Scientist: The target is 7,8-dihydroneopterin aldolase from Bacteroidota: MDVIRLRNIRLYAFHGCLPQETAIGTDYRVDLWVWGDLTQSKKSDNLADTVDYVRLHAIVAREMAQPAKLLEHVVERILQAIWTQEPQVLRAKVRVEKLSPPIGGDVAGVSITVDEYKPN

The starting nanobody, numbered sequentially along its chain, is: QVQLAESGGGLVQPGGSLRLSCSASGGIDSLKAMGWYRQAPGKQRELVASIGSDIVGATNYADSVKGRFTISRDNVEKRVYLEMNNLKPEDTAVYYCNARGRRSDYWGQGTQVTVSS

Colleague: The structures and binding outcomes here are all predictions, with no experimental measurements behind them.

Scientist: The first candidate is T59D, in the binder's CDR2. The starting design has no reliable placement on the target, so Thr59 has no known partners. Is the substitution harmful or helpful to the complex?

Colleague: Harmful, in the prediction. The candidate can't be placed reliably either, so there are no contacts to explain why. The starting design remains the parent.

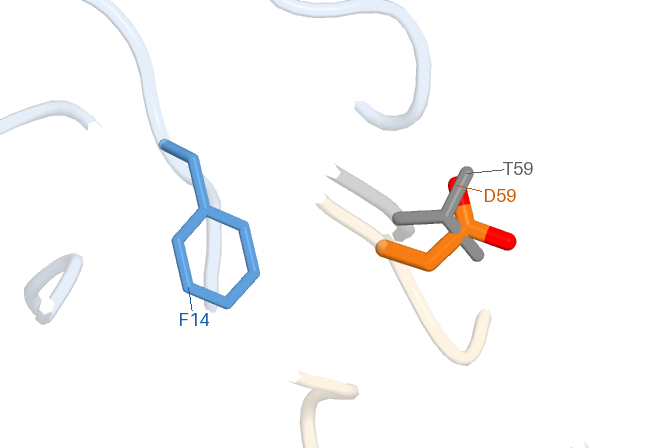
T59D near target Phe14, with the old side chain in gray, the new one in orange and the target in blue. Throughout, dashed lines are the polar contacts of just the one model drawn; only those that persist from model to model count as bonds in the text.

Scientist: Val56, also in CDR2, likewise has no contacts we can trust. What does V56A do to the strength of the complex?

Colleague: It's predicted to strengthen it greatly. The binder now settles into a credible pose, with its Ala56 against Ala61 in a target helix. Valine's two extra methyl groups may have prevented that close approach. This candidate becomes the parent.

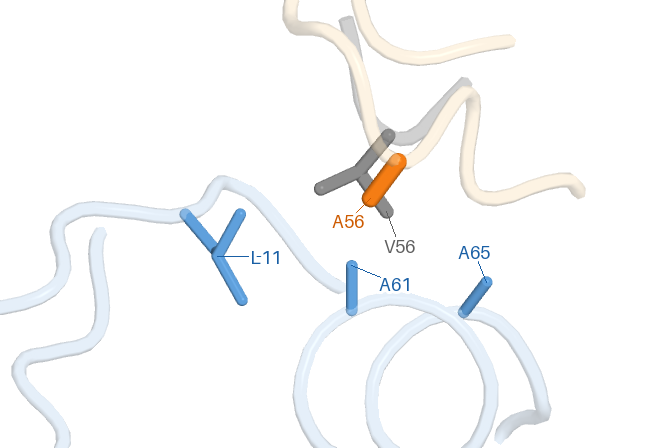
V56A with target Leu11, Ala61 and Ala65.

Scientist: Arg103 in the binder's CDR3 makes no lasting contact with the target. Is binding better after R103S, or not?

Colleague: Not better; predicted binding is about the same. Serine doesn't engage the target either, which probably explains why losing a long, charged side chain matters so little. The parent keeps arginine.

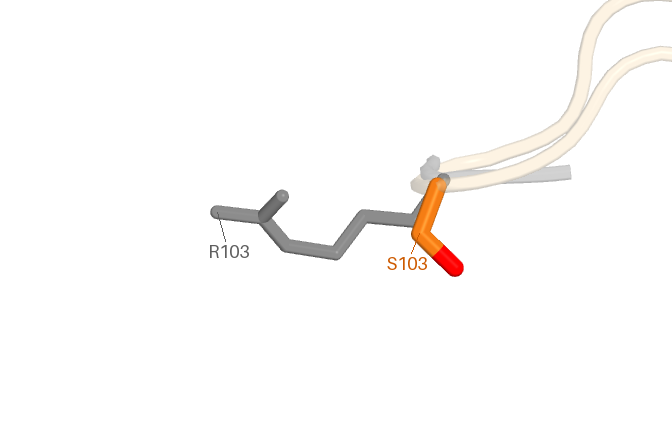
R103S, with no target residue close enough to draw.

Scientist: In CDR1, the binder's Ala33 rests against target Tyr12. Does A33P impair binding?

Colleague: Yes, predicted binding is severely impaired, and the pose is no longer dependable. Proline restricts the backbone and removes its amide hydrogen, so it may disturb the shape CDR1 needs beside Tyr12. Alanine stays.

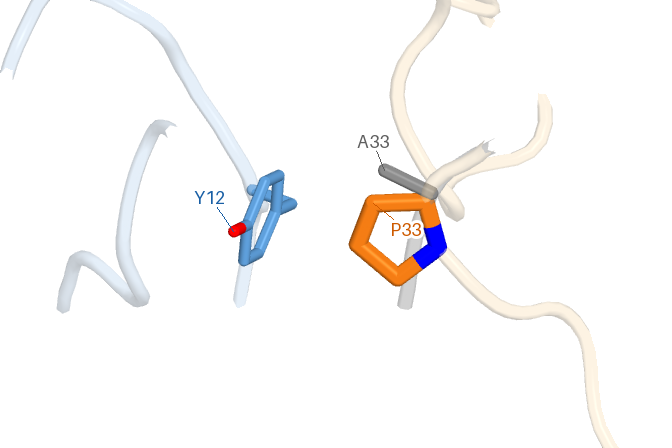
A33P laid onto the parent's pose, with target Tyr12.

Scientist: Ile55 in CDR2 only grazes target His57. Can you tell me whether I55Y improves affinity?

Colleague: Yes, predicted affinity improves. Tyr55 lies against the target's Leu11 and His57 and hydrogen-bonds to that histidine. Tyrosine offers both a broad ring and a hydroxyl, which plausibly suits a hydrophobic residue next to a polar one. The gain comes even though the binder's Asp54 stops packing against target Leu11 and its Ala56 eases away from target Ala61. The parent is now V56A/I55Y.

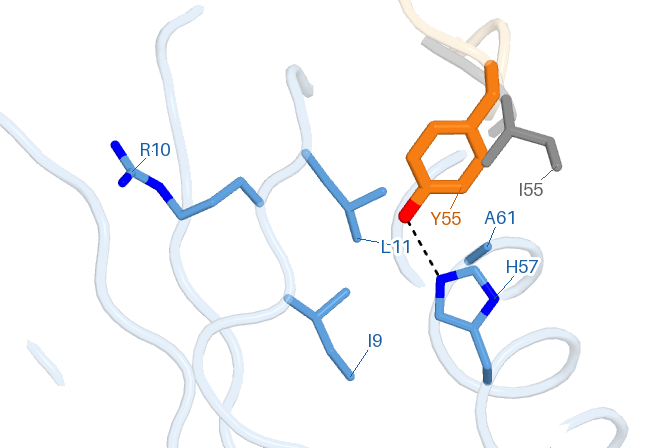
I55Y with target Ile9, Arg10, Leu11, His57 and Ala61.

Scientist: Lys32 in CDR1 leans on target Tyr12 and forms a salt bridge with target Asp27. If I introduce K32F, does binding go down?

Colleague: Yes, it's predicted to drop sharply, and no convincing pose remains. Lysine can lay its hydrocarbon stem along a ring while its charged tip reaches an acid. Phenylalanine can't pair with Asp27, and that is likely much of the cost. The parent keeps Lys32.

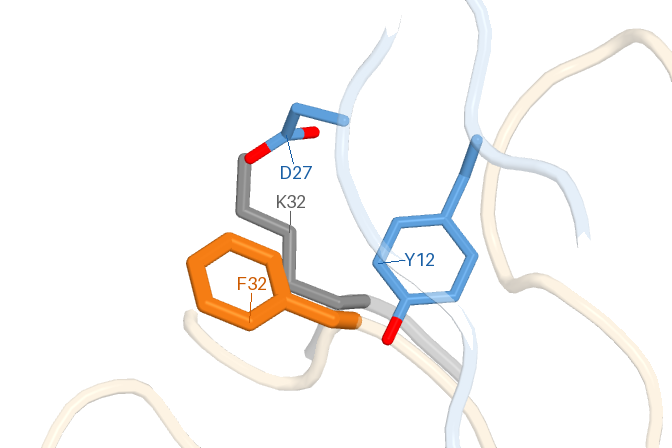
K32F with target Tyr12 and Asp27.

Scientist: The binder's Ala56 now just brushes target Leu11, Ala61 and Ala65. Is A56T harmful or helpful?

Colleague: Harmful, as modelled, so alanine stays. Thr56 does press against Leu11 and Ala61, but closer contact needn't mean a better fit. Threonine branches right next to the backbone, as the original valine does, and both fare worse than alanine. I infer that this nonpolar spot has little room.

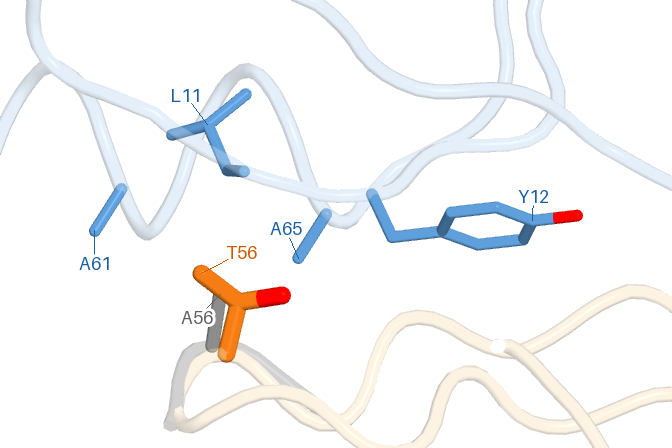
A56T with target Leu11, Tyr12, Ala61 and Ala65.

Scientist: The binder's Tyr55 has its packing against target Leu11 and His57, plus the hydrogen bond to His57. What does Y55M do to the strength of the complex?

Colleague: It weakens the predicted complex. Met55 finds no stable partner. The binder's Asp54 and Ala56 regain their packing on target Leu11 and Ala61, respectively, but that doesn't compensate. With isoleucine also falling short, hydrophobicity alone seems insufficient here. Tyrosine stays.

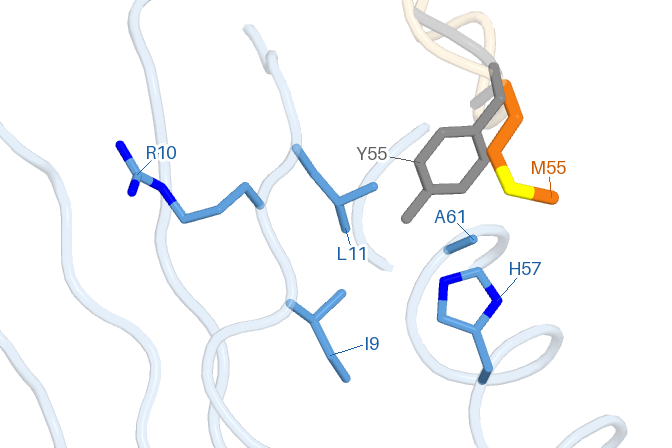
Y55M with target Ile9, Arg10, Leu11, His57 and Ala61.

Scientist: Next door in CDR2, Asp54 hydrogen-bonds to the backbone of target Tyr12. Is binding better after D54A, or not?

Colleague: It's predicted to be much worse, and the binder's placement becomes uncertain. Alanine's methyl group can't make that hydrogen bond, which may be what pins CDR2 to the target strand. Asp54 is retained.

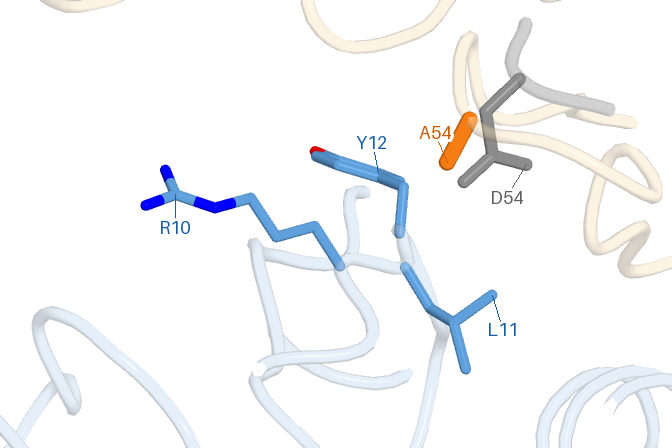
D54A with target Arg10, Leu11 and Tyr12.

Scientist: Back to the binder's Tyr55, which sits on target Leu11 and hydrogen-bonds to His57. Does Y55R impair binding?

Colleague: Yes, predicted binding suffers badly. Arginine is long and can donate hydrogen bonds, yet it holds no consistent contact here. It does more damage than methionine, perhaps because it both removes the ring and brings a positive charge near the target's Leu11 and Arg10. The parent is unchanged.

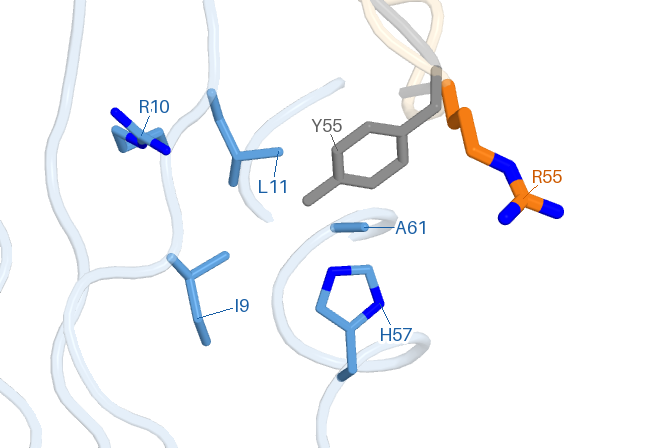
Y55R with target Ile9, Arg10, Leu11, His57 and Ala61.

Scientist: Can you tell me whether D54F improves affinity? It replaces the binder aspartate that bonds to the backbone of target Tyr12.

Colleague: No, computed affinity falls steeply, and the model has no trustworthy pose. A small nonpolar side chain and a large one both fail here, which points to the lost polar interaction more than to size. The parent keeps aspartate.

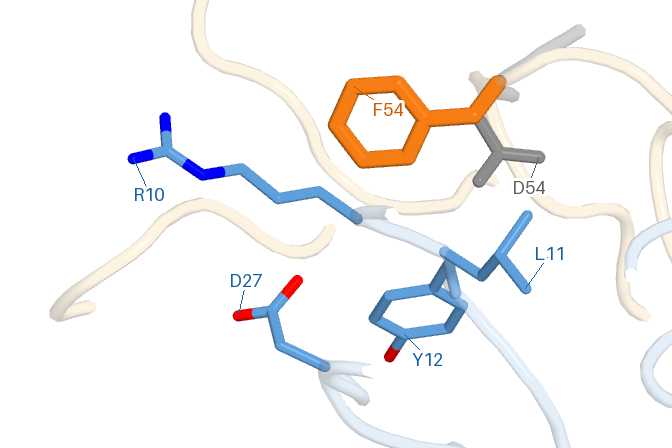
D54F with target Arg10, Leu11, Tyr12 and Asp27.

Scientist: Gly52 in CDR2 makes only glancing contact with target Tyr12 and Phe14. If I introduce G52A, does binding go down?

Colleague: No, it's predicted to go up. Ala52 packs against Tyr12, so the added methyl probably fills a small gap beside the ring. Alanine may also steady the backbone, being less flexible than glycine. The parent becomes V56A/I55Y/G52A.

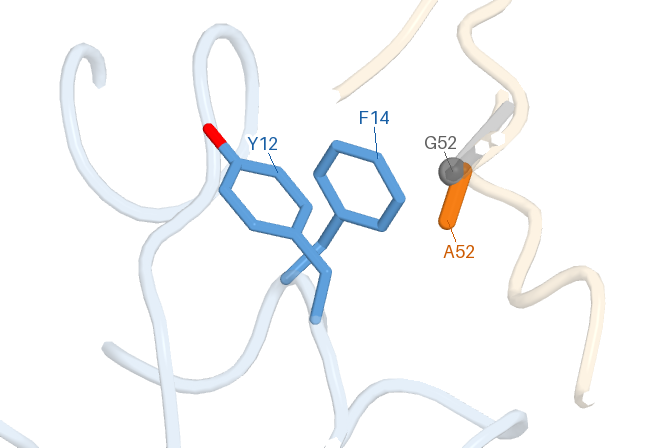
G52A with target Tyr12 and Phe14.

Scientist: Ser30 in CDR1 has no regular partner on the target. Is S30G harmful or helpful?

Colleague: Neither; it's roughly neutral in the prediction. Gly30 makes no sustained contact either, and the loop appears to tolerate the extra freedom. The parent keeps serine.

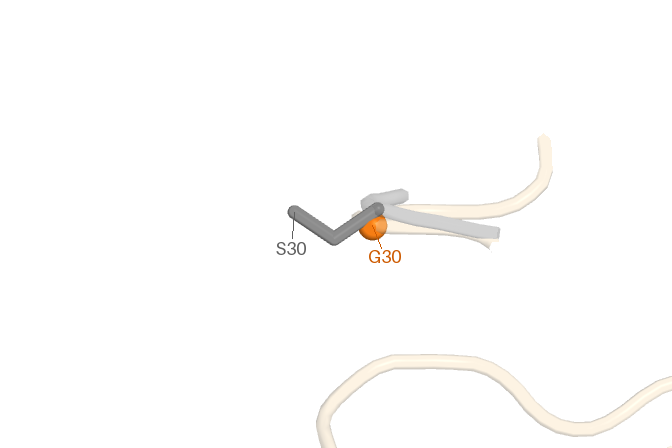
S30G, with no target residue within drawing range.

Scientist: With Ala52 in place, the binder's Ala56 still lightly touches target Leu11, Ala61 and Ala65. What does A56T do to the strength of this complex?

Colleague: It's predicted to weaken this one too. Thr56 packs against target Leu11, while the binder's Tyr55 loses its own packing there and gains a hydrogen bond to the backbone of target Arg10. The binder's Asp54 also comes to rest on target Tyr12. It looks as though the loop shifts to accommodate the larger residue, at a net cost. Ala56 stays.

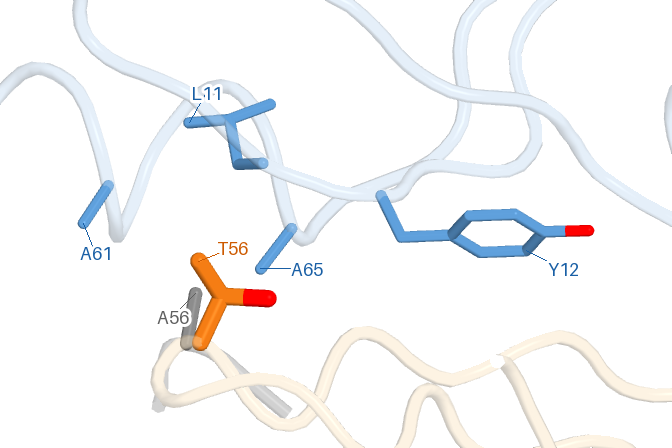
A56T with target Leu11, Tyr12, Ala61 and Ala65.

Scientist: In the current parent, Ala33 only skims the target's Tyr12 and Phe14. Is binding better after A33P here, or not?

Colleague: Not better. Predicted binding is worse, though the penalty is smaller than before. This time the pose survives, and Pro33 packs against target Tyr12, Phe14 and Ile24. Those added contacts don't explain the decline; a backbone cost from proline would fit both results. The parent keeps alanine.

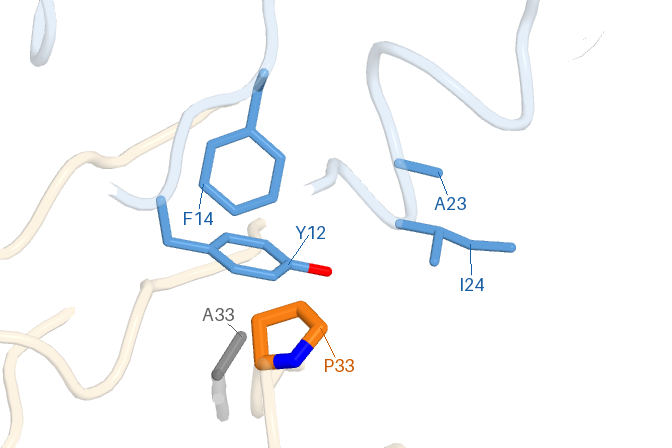
A33P with target Tyr12, Phe14, Ala23 and Ile24.

Scientist: Ile28, in CDR1, doesn't engage the target in any consistent way. Does I28T impair binding?

Colleague: No, predicted binding is left intact. Thr28 also stays out of the interface, so making this position more polar seems to matter little. With no gain, the substitution isn't carried forward.

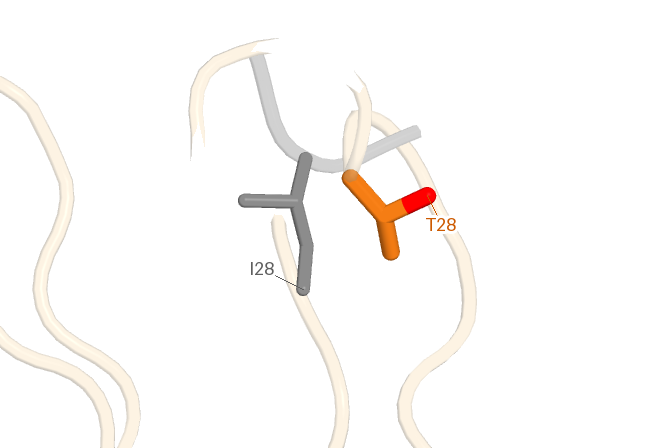
I28T, with no target residue near enough to show.

Scientist: Ser104 in CDR3 has no persistent target contact. Can you tell me whether S104D improves affinity?

Colleague: No, modelled affinity is steady. Asp104 picks up no partner on the target, so its negative charge presumably has little to attract or repel there. Serine stays.

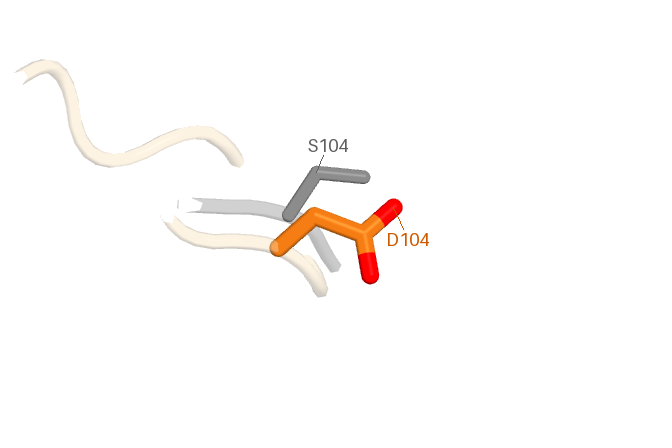
S104D, with no target residue close enough to draw.

Scientist: Arg102, also in CDR3, has no stable hold on the target. If I introduce R102K, does binding go down?

Colleague: No, it's expected to hold steady. Lysine preserves the positive charge and likewise forms no lasting contact, so there is probably little for the target to notice. The parent stays as it is.

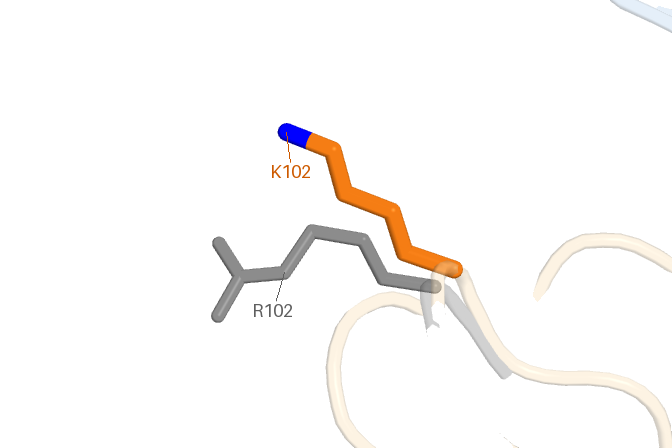
R102K, with no target residue within drawing range.

Scientist: Which design comes out best overall?

Colleague: The one carrying G52A/I55Y/V56A, all in CDR2. It's predicted to bind far better than the starting design, although confidence in its interface is only moderate.

Its sequence is: QVQLAESGGGLVQPGGSLRLSCSASGGIDSLKAMGWYRQAPGKQRELVASIASDYAGATNYADSVKGRFTISRDNVEKRVYLEMNNLKPEDTAVYYCNARGRRSDYWGQGTQVTVSS

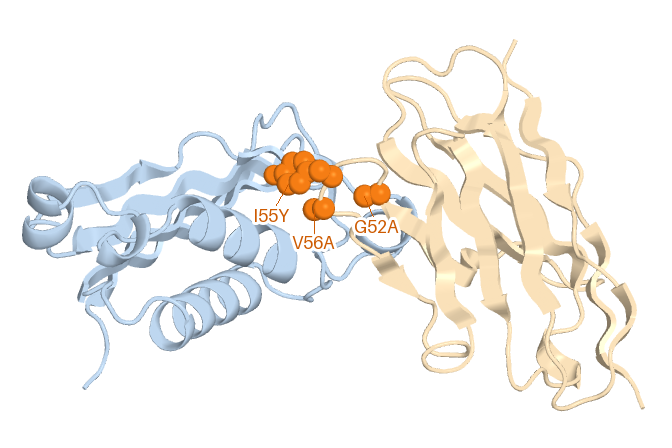
The whole final complex, with the target in pale blue, the binder in pale orange and the side chains that differ from the start as orange spheres.

Scientist: So what does this target want from a binder?

Colleague: The predictions favor a close fit between CDR2 and the target's Leu11 to Phe14 stretch and neighboring helix. On the binder, that means tyrosine at 55 to cover target Leu11 and hydrogen-bond to His57, aspartate at 54 to reach the backbone of target Tyr12, and alanine at both 52 and 56. Position 52 benefits from gaining a methyl, while 56 benefits from being trimmed to one. In CDR1, they favor lysine at 32, lying along target Tyr12 and pairing with Asp27.

Scientist: What else carries the interface?

Colleague: In CDR2, Ser50 packs on target Phe14 and hydrogen-bonds to the backbone of target Ala23. The binder's Ala58 sits against target Phe14 and Ala65, and its Thr59 makes a backbone-to-backbone hydrogen bond with that Ala65. In the framework, Leu47 meets target Ala23, while Asn60 contacts target Phe14 and Pro67 and bonds to the backbone of target Thr22. CDR3 contributes Arg100, against target Ile24. Of these binder positions only 59 is varied, and without a reliable pose, so their best side chains remain open.

Scientist: And what should I avoid?

Colleague: The predictions disfavor phenylalanine at binder position 32, proline at 33, nonpolar replacements at 54, isoleucine, methionine or arginine at 55, valine or threonine at 56, and aspartate at 59 in the starting design. The substitutions at 28, 30 and 102 to 104 make little difference. Extra contact alone is a poor guide, as Pro33 and Thr56 show. The predictions favor side chains that fit the available space and preserve the polar links to the target's Asp27, His57 and Tyr12 backbone.